# Redesigning a minibinder against a pierisin-like protein

The target was a pierisin-like domain-containing protein from Streptomycetaceae, possibly a single domain of it. Its binding site combined short helices and loops, with hydrophobic side chains set among charged ones.

Target sequence: MAGGTSVLVHNSGGEGCTIPETVYRGDGRPPAEIRNAGGFRPQDPSSSRSLLDYASDIRNHSRFVGTSKSADIAAIYFGGREGYVYEITGAPGGIDVNEELGNQSPSPHEKEIAFDGGIPWEYVTRVWQKDEWGEVDFEYDEPIWERE

Starting minibinder, 93 residues: KKKRSELKKFLVEEFKELLEKNNVKIYYKYDDDYDYEEVDLKEYKKYRELFAFFFEIIEYLLEKYGDGDDEEEAAEILEKKFLELIEKLKKKQ

Co-folded model of the target and the binder:
């Protein structure tokens, strides 16, 4: 889908150590706000809560910033009814929640990749704005922002 | 294909309507702008199971019906299986 034209040269700053290469995050904040913050920051950078505690309770303030392998999951049920979907490529330090927690993973369907300490803005590659129903058609909607 | 994308959107809206009709609260996982102070964890777990079911069945429905005009048949299957799961969850309390 994206990047069928990706034989075109990315700026390839050595970011290919994550699993998987590209993940998605739904978020109510617009790209200018995320950029000004330096990226997606954890709610509590000093938290000692475990990955399991984070994954098990929607109220669990932690060091982790969540994403999904699936753009549709990121758009449909996460990041609020309105807002944006952020495509994030090459960010280091992703933890595959289902692989890490195994049969204890409370929400395996979310296909979650968690980033301990957050996600720097430099790894955000595209942003879509959700429509009035809170959805994005990734085949037909144009991103509102795209990294050159 | 455009028909597959349109079917996906239709099924997502149908699923949201099923949740509302059955009084299942929708939760937004990434809560940078949300502070869920009054979360019933039993109800949150119910939402998670229904969401898990939805993403399993939607892949099947898109594969089977994504090229046709069988939106109503796909929705009927979704509703039937949804209601079966709701009844199962009620029995487990």
């Amino acid at each position: 889908m994206a990047g069928g034209t990706s034989v075109l040269v990315h700026n390839s700053g050595g970011e290919g150590c994550t699993i998987p290469e590209t993940v998605y995050r739904g978020d109510g904040r617009p790209p200018a706000e995320i950029r000004n913050a330096g990226g997606f920051r954890p709610q509590d950078p000093s938290s000692s809560r475990s990955l399991l505690d984070y994954a098990s309770d929607i109220r669990n303030h932690s060091r982790f910033v969540g994403t999904s392998k699936s753009a549709d999951i990121a758009a449909i049920y996460f990041g609020g009814r309105e807002g944006y979907v952020y495509e994030i490529t090459g960010a280091p330090g992703g933890i595959d929640v289902n692989e890490e927690l195994g049969n204890q993973s409370p929400s395996p369907h979310e296909k979650e990749i968690a980033f301990d300490g957050g996600i720097p803005w430099e790894y955000v590659t595209r942003v879509w704005q959700k429509d009035e129903w809170g959805e994005v058609d990734f085949e037909y909607d144009e991103p509102i922002w795209e990294r050159e | 294909k455009k028909k597959r994308s349109e079917l996906k959107k239709f099924l997502v809206e149908e699923f949201k309507e099923l949740l509302e009709k059955n009084n299942v609260k929708i939760y937004y996982k990434y809560d940078d702008d949300y502070d869920y102070e009054e979360v019933d964890l039993k109800e949150y777990k119910k939402y998670r199971e229904l969401f898990a079911f939805f993403f399993e069945i939607i892949e099947y429905l898109l594969e089977k019906y994504g090229d046709g005009d069988d939106e109503e048949e796909a929705a009927e299957i979704l509703e039937k299986k949804f209601l079966e799961l709701i009844e199962k969850l009620k029995k487990k309390q």

The binder met this site with its first helix, a long loop and its second helix. Each new design was made from, and compared with, the best one so far, called the working design. All structures and binding outcomes here came from computation, not experiment.

## The long loop and the second helix

The first design put methionine in place of Ile26, a loop residue with no lasting target contact. Predicted binding was unchanged, and isoleucine stayed. Methionine found no partner either.

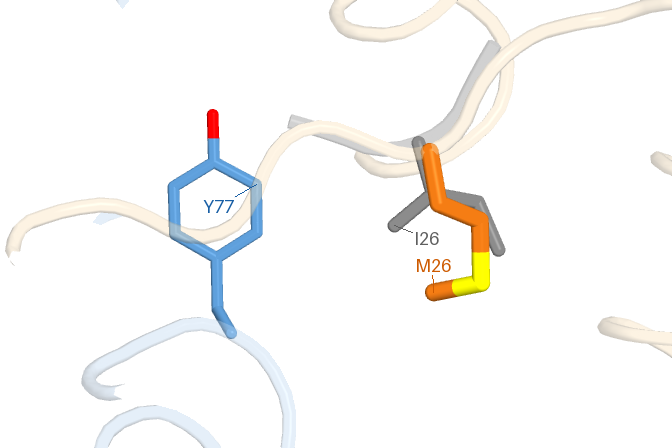
Methionine (orange, the new side chain) in place of Ile26 (gray, the old), with target Tyr77 (blue). Each close-up shows one of several predicted models, with close polar atoms joined by dashes; the description keeps to bonds found in a majority of the models.

Next came glutamate in place of Tyr30 and lysine in place of Phe54. The tyrosine had rested against target Arg25, Gly66 and Phe78, while the phenylalanine had no regular partner. This design was expected to be a far weaker binder and was discarded. It could not be placed reliably on the target. Lost aromatic packing was a plausible cause, but neither mutation was tried alone.

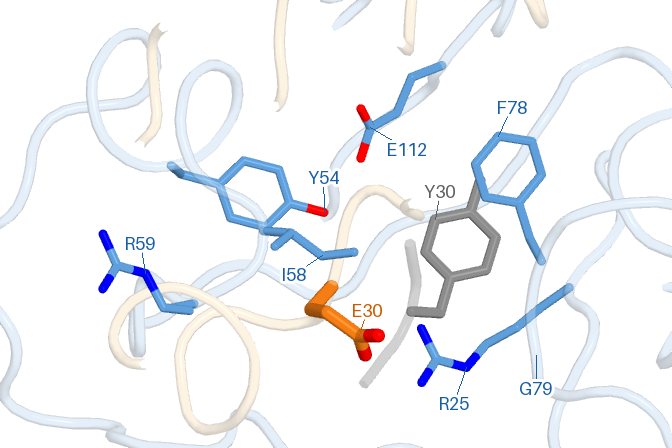
Glutamate in place of Tyr30, overlaid on the earlier pose, with target residues including Arg25, Tyr54 and Phe78.

Glutamate in place of Ile26 was then combined with valine in place of Tyr44, which lay against target Ile58. The pair was predicted to bind better and became the working design. Glu26 formed a salt bridge with target Arg81, Val44 still reached Ile58, and binder Glu13 gained a hydrogen bond to target Trp133. The new charge pair may have helped, although the valine could also have contributed.

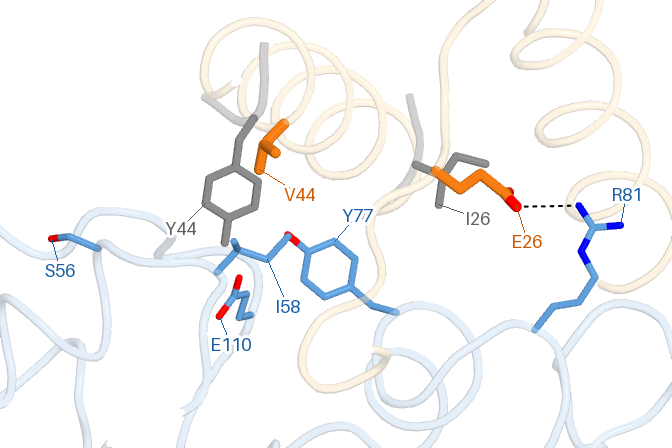
Valine in place of Tyr44 and glutamate in place of Ile26, with target residues including Ile58 and Arg81.

Another design carried arginine in place of Glu26, the partner of target Arg81, and lysine in place of Asp33, which hydrogen-bonded to target His61. It was predicted to bind far worse and was dropped. Arg26 only grazed target Ile76, while Lys33 paired with target Glu82. Reversing the charge beside Arg81 probably cost more than this new pair returned.

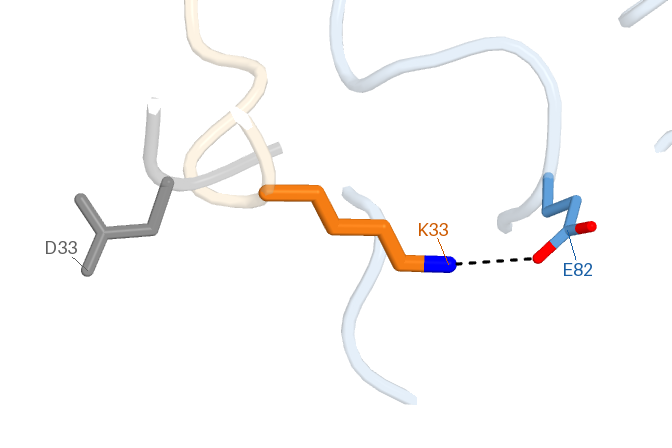
Lysine in place of Asp33, with target Glu82 and the old binder overlaid on the new pose.

Phenylalanine in place of Arg48 altered a second-helix residue that hydrogen-bonded to target Tyr77. The mutation was predicted to be damaging, so arginine remained. The ring lay against Tyr77, but packing apparently could not replace the polar interaction.

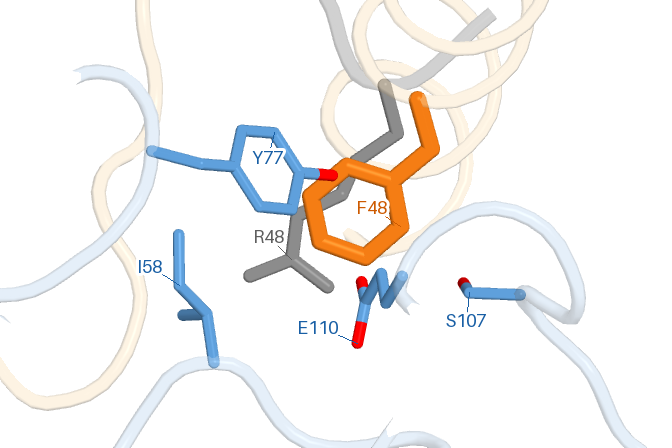
Phenylalanine in place of Arg48, with target Ile58, Tyr77, Ser107 and Glu110.

## The amino terminus and the loop

Serine in place of Lys1 changed a residue that only brushed target Tyr140. Expected to be a stronger binder, this became the working design. Ser1 lightly touched target Glu139 and Tyr140, the backbone of binder Lys2 gained a hydrogen bond to Tyr140, and binder Phe55 reached target Asp72. A smaller terminal residue may have let the helix settle more closely.

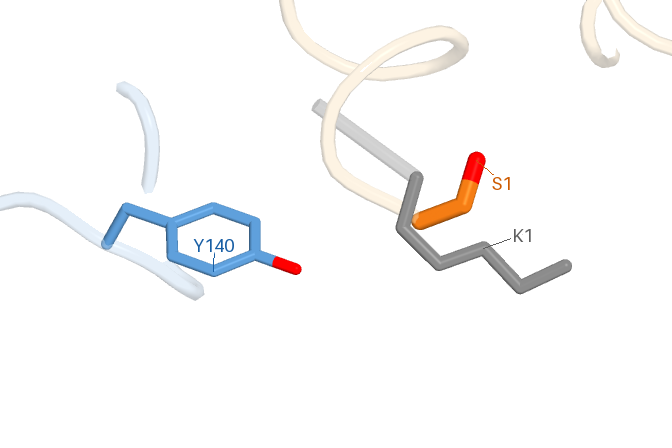
Serine in place of Lys1, with target Tyr140.

Arginine in place of Lys2, which contacted target Tyr140, came with phenylalanine in place of Glu26, which bridged to target Arg81. Binding was predicted to be much worse, and neither was kept. Arg2 preserved both the packing and the backbone hydrogen bond, whereas Phe26 merely skimmed target Ile76. The missing salt bridge was thus the likelier cause.

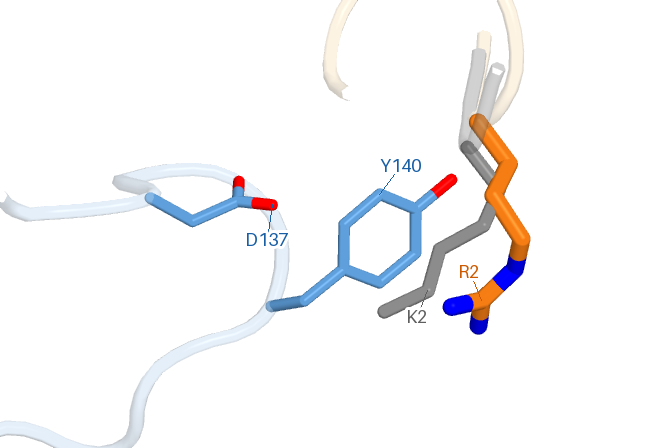
Arginine in place of Lys2, with target Asp137 and Tyr140.

The next design had histidine in place of Asp32, a hydrogen-bond partner of target Gln43. This was predicted to be tolerated but was not adopted. Histidine packed against and hydrogen-bonded to both target Arg29 and Gln43, so added contacts did not guarantee a gain.

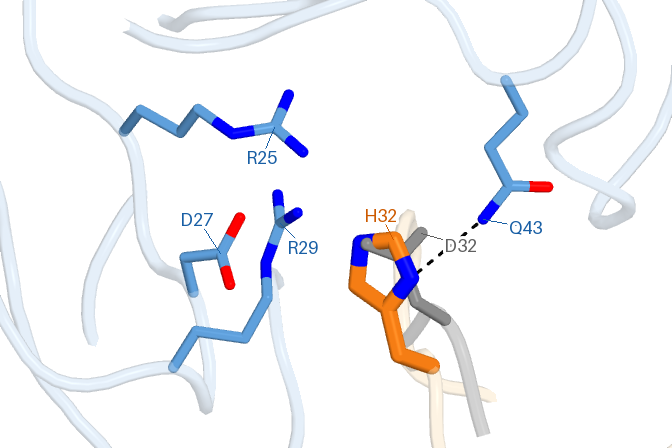
Histidine in place of Asp32, with target Arg25, Asp27, Arg29 and Gln43.

## The two helical faces

Methionine in place of Phe51 replaced a ring lying against target Ile76, Tyr77 and His109. The mutation was predicted to be advantageous and was carried forward. Met51 contacted Tyr77, as binder Phe55 now did, and binder Tyr34 reached target Ile58. The flexible side chain perhaps let its neighbours fit this hydrophobic patch more comfortably.

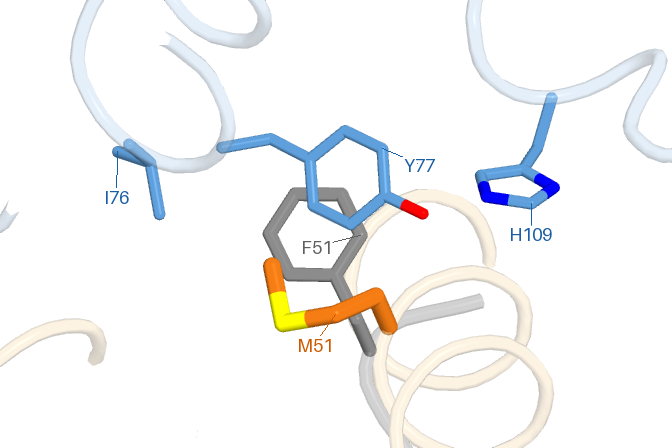
Methionine in place of Phe51, with target Ile76, Tyr77 and His109.

Lysine in place of Glu13, which packed against and hydrogen-bonded to target Trp133, was paired with leucine in place of Lys45, which had no persistent contact. The result was predicted to bind better, and both entered the working design. Lys13 kept the packing, Leu45 grazed target Ser56, and binder Lys9 gained salt bridges to target Glu135 and Asp141. A more positive first helix plausibly suited this acidic loop, though the two mutations were never separated.

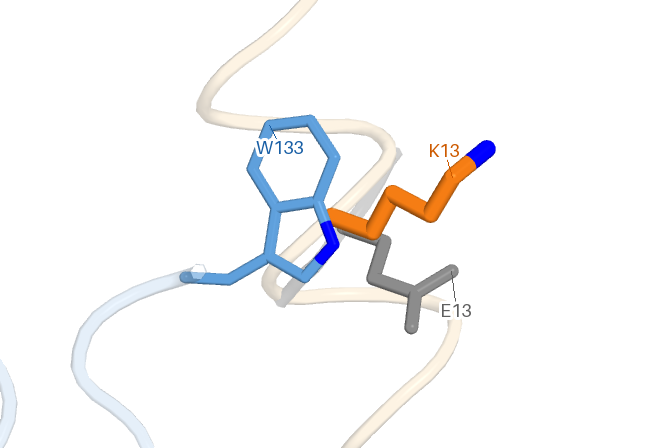
Lysine in place of Glu13, with target Trp133.

## The middle of the loop and the first helix

Proline in place of Lys29 changed a residue that packed against target Ile58, Tyr77 and Phe78. The lysine also formed salt bridges with target Glu110 and Glu112, and backbone hydrogen bonds with target Tyr77 and Gly79. This design was expected to be a weaker binder and was set aside. Proline kept the packing but lost the polar interactions, probably because it has neither a charge nor a backbone amide hydrogen.

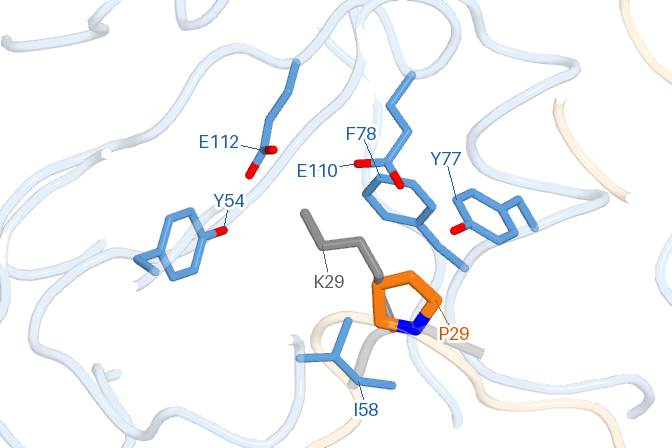
Proline in place of Lys29, with target residues including Tyr77, Glu110 and Glu112.

Proline in place of Lys29 was also combined with arginine in place of Lys2, the neighbour of target Tyr140. Predicted binding was again worse, and both lysines stayed. Arg2 reproduced the old contacts and apparently could not offset the bonds missing at position 29.

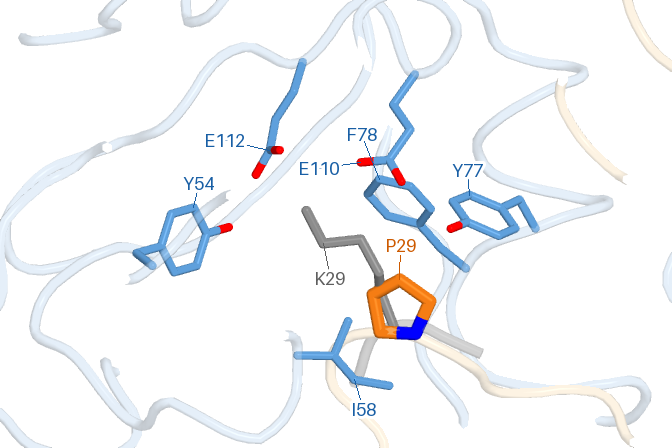
Proline in place of Lys29, with target residues including Ile58, Tyr77 and Phe78.

Arginine in place of Lys2 next accompanied tryptophan in place of Lys16. Lys16 lay against target Trp133 and the like-charged Arg81, and hydrogen-bonded to the Trp133 backbone. The combination was predicted to be damaging and was rejected. Arg2 still held target Tyr140, and Trp16 kept the lysine's partners while adding target Ile76. However, salt bridges from binder Lys9 to target Asp141 and from binder Glu20 to Arg81 disappeared, suggesting that the bulky ring disturbed the helix's seating.

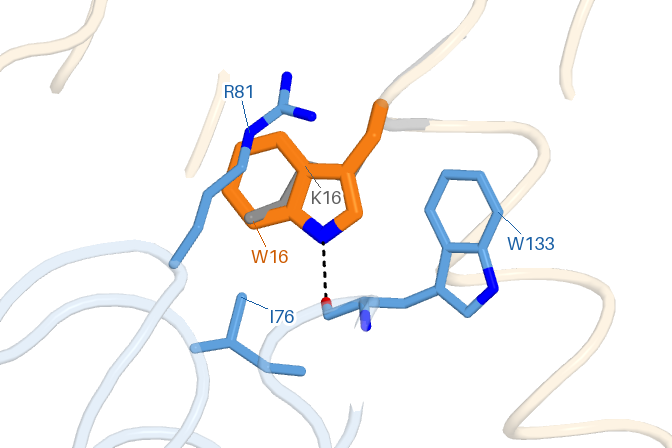
Tryptophan in place of Lys16, with target Ile76, Arg81 and Trp133.

Histidine in place of Tyr28 altered a ring spread across target Ile76, Tyr77, Phe78, Gly80 and Arg81. The design was expected to bind about as well, and tyrosine was retained. His28 touched Tyr77 and hydrogen-bonded to the backbone of target Gly79, which may have balanced the lost packing.

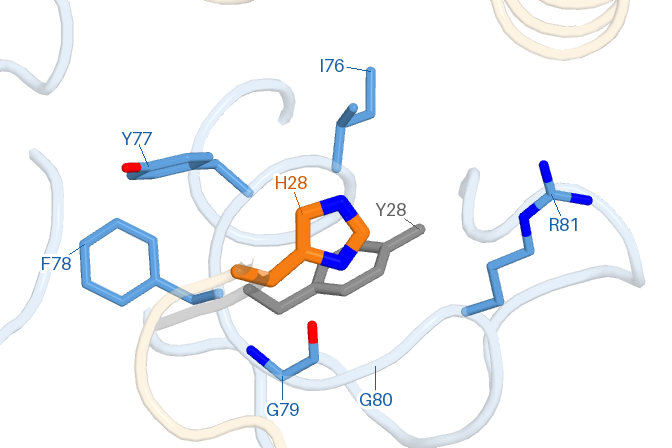
Histidine in place of Tyr28, with target residues Ile76 through Arg81.

One design joined arginine in place of Lys2, beside target Tyr140, with arginine in place of Lys90, a third-helix residue outside the interface. Both together were predicted to be tolerated, leaving the working design as it was. Arg2 matched the lysine's contacts, and Arg90 found no partner.

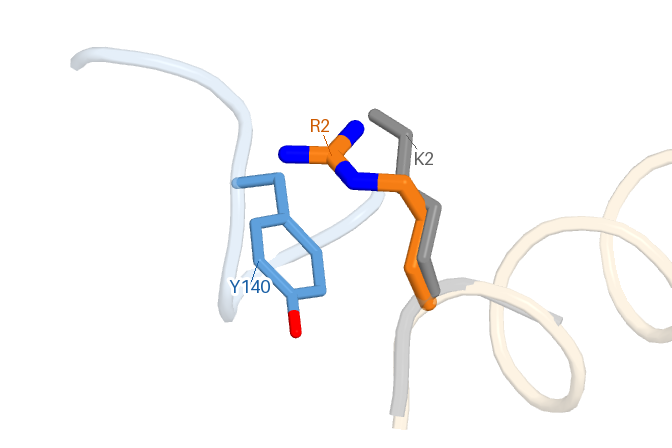
Arginine in place of Lys2, with target Tyr140.

Tryptophan in place of Lys16, the residue against target Arg81 and Trp133, was then tried alone. It was predicted to bind worse and was not kept. The ring again reached target Ile76, but binder Tyr28 lost that residue, binder Lys9 lost target Asp141, and binder Glu17 lost Trp133. Tryptophan was therefore enough to cause a decline, probably by displacing nearby contacts.

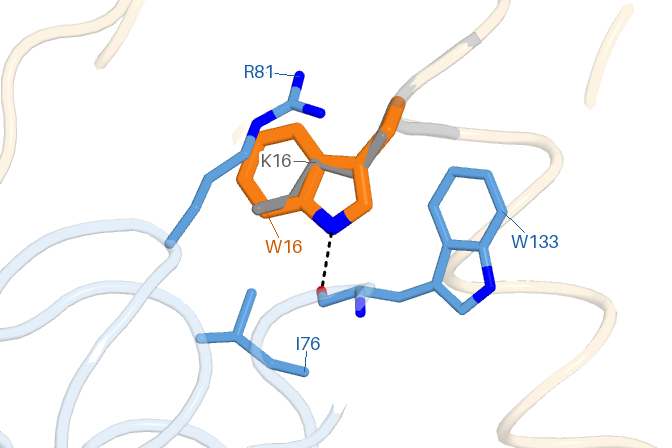
Tryptophan in place of Lys16, with target Ile76, Arg81 and Trp133.

Arginine in place of Lys2, which held target Tyr140 through packing and a backbone hydrogen bond, was likewise tried alone. Predicted binding was about the same, and lysine remained. Both contacts survived, suggesting that the earlier declines involving Arg2 came from its companion mutations.

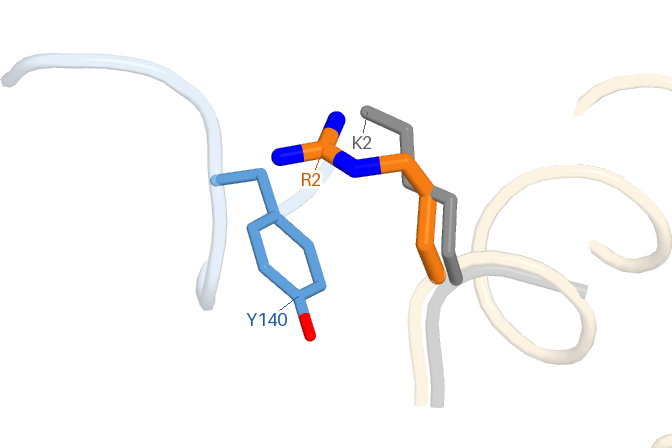
Arginine in place of Lys2, with target Tyr140.

## The interface as a whole

The best design carried Ser1, Lys13, Glu26, Val44, Leu45 and Met51, and was predicted to bind far better than the starting minibinder.

Final sequence: SKKRSELKKFLVKEFKELLEKNNVKEYYKYDDDYDYEEVDLKEVLKYRELMAFFFEIIEYLLEKYGDGDDEEEAAEILEKKFLELIEKLKKKQ

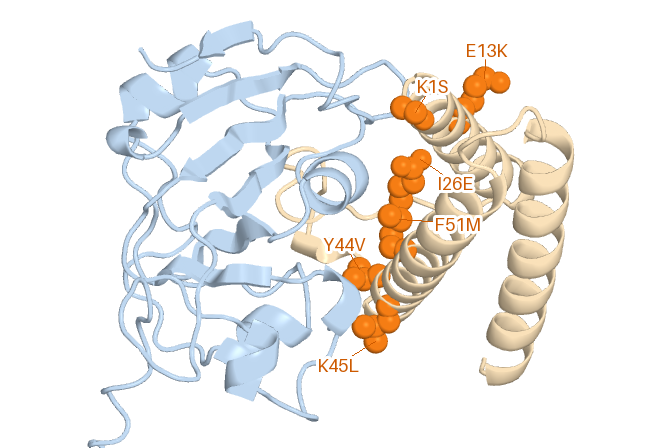
The final complex, with the target pale blue, the binder pale orange and the mutated side chains as orange spheres.

In the binder's loop, the predictions favored an acid at position 26, facing target Arg81, and lysine at 29, pairing with target Glu110 and Glu112 while its backbone bonded to the target's. Tyr30 supplied aromatic packing against target Arg25 and Phe78. Positions 28 and 32 accepted histidine.

On the first helix, they favored a small residue at the terminus and lysines facing the target's acidic loop and Trp133, with either lysine or arginine at position 2. On the second, they favored hydrogen-bonding arginine at 48 and flexible methionine at 51, which joined binder Phe55 over target Ile76 and Tyr77.

The mutations to avoid, by these predictions, were proline at 29, tryptophan at 16 and phenylalanine at 48. Paired mutations also argued against giving up Glu26 and against replacing both Tyr30 and Phe54 with charged residues.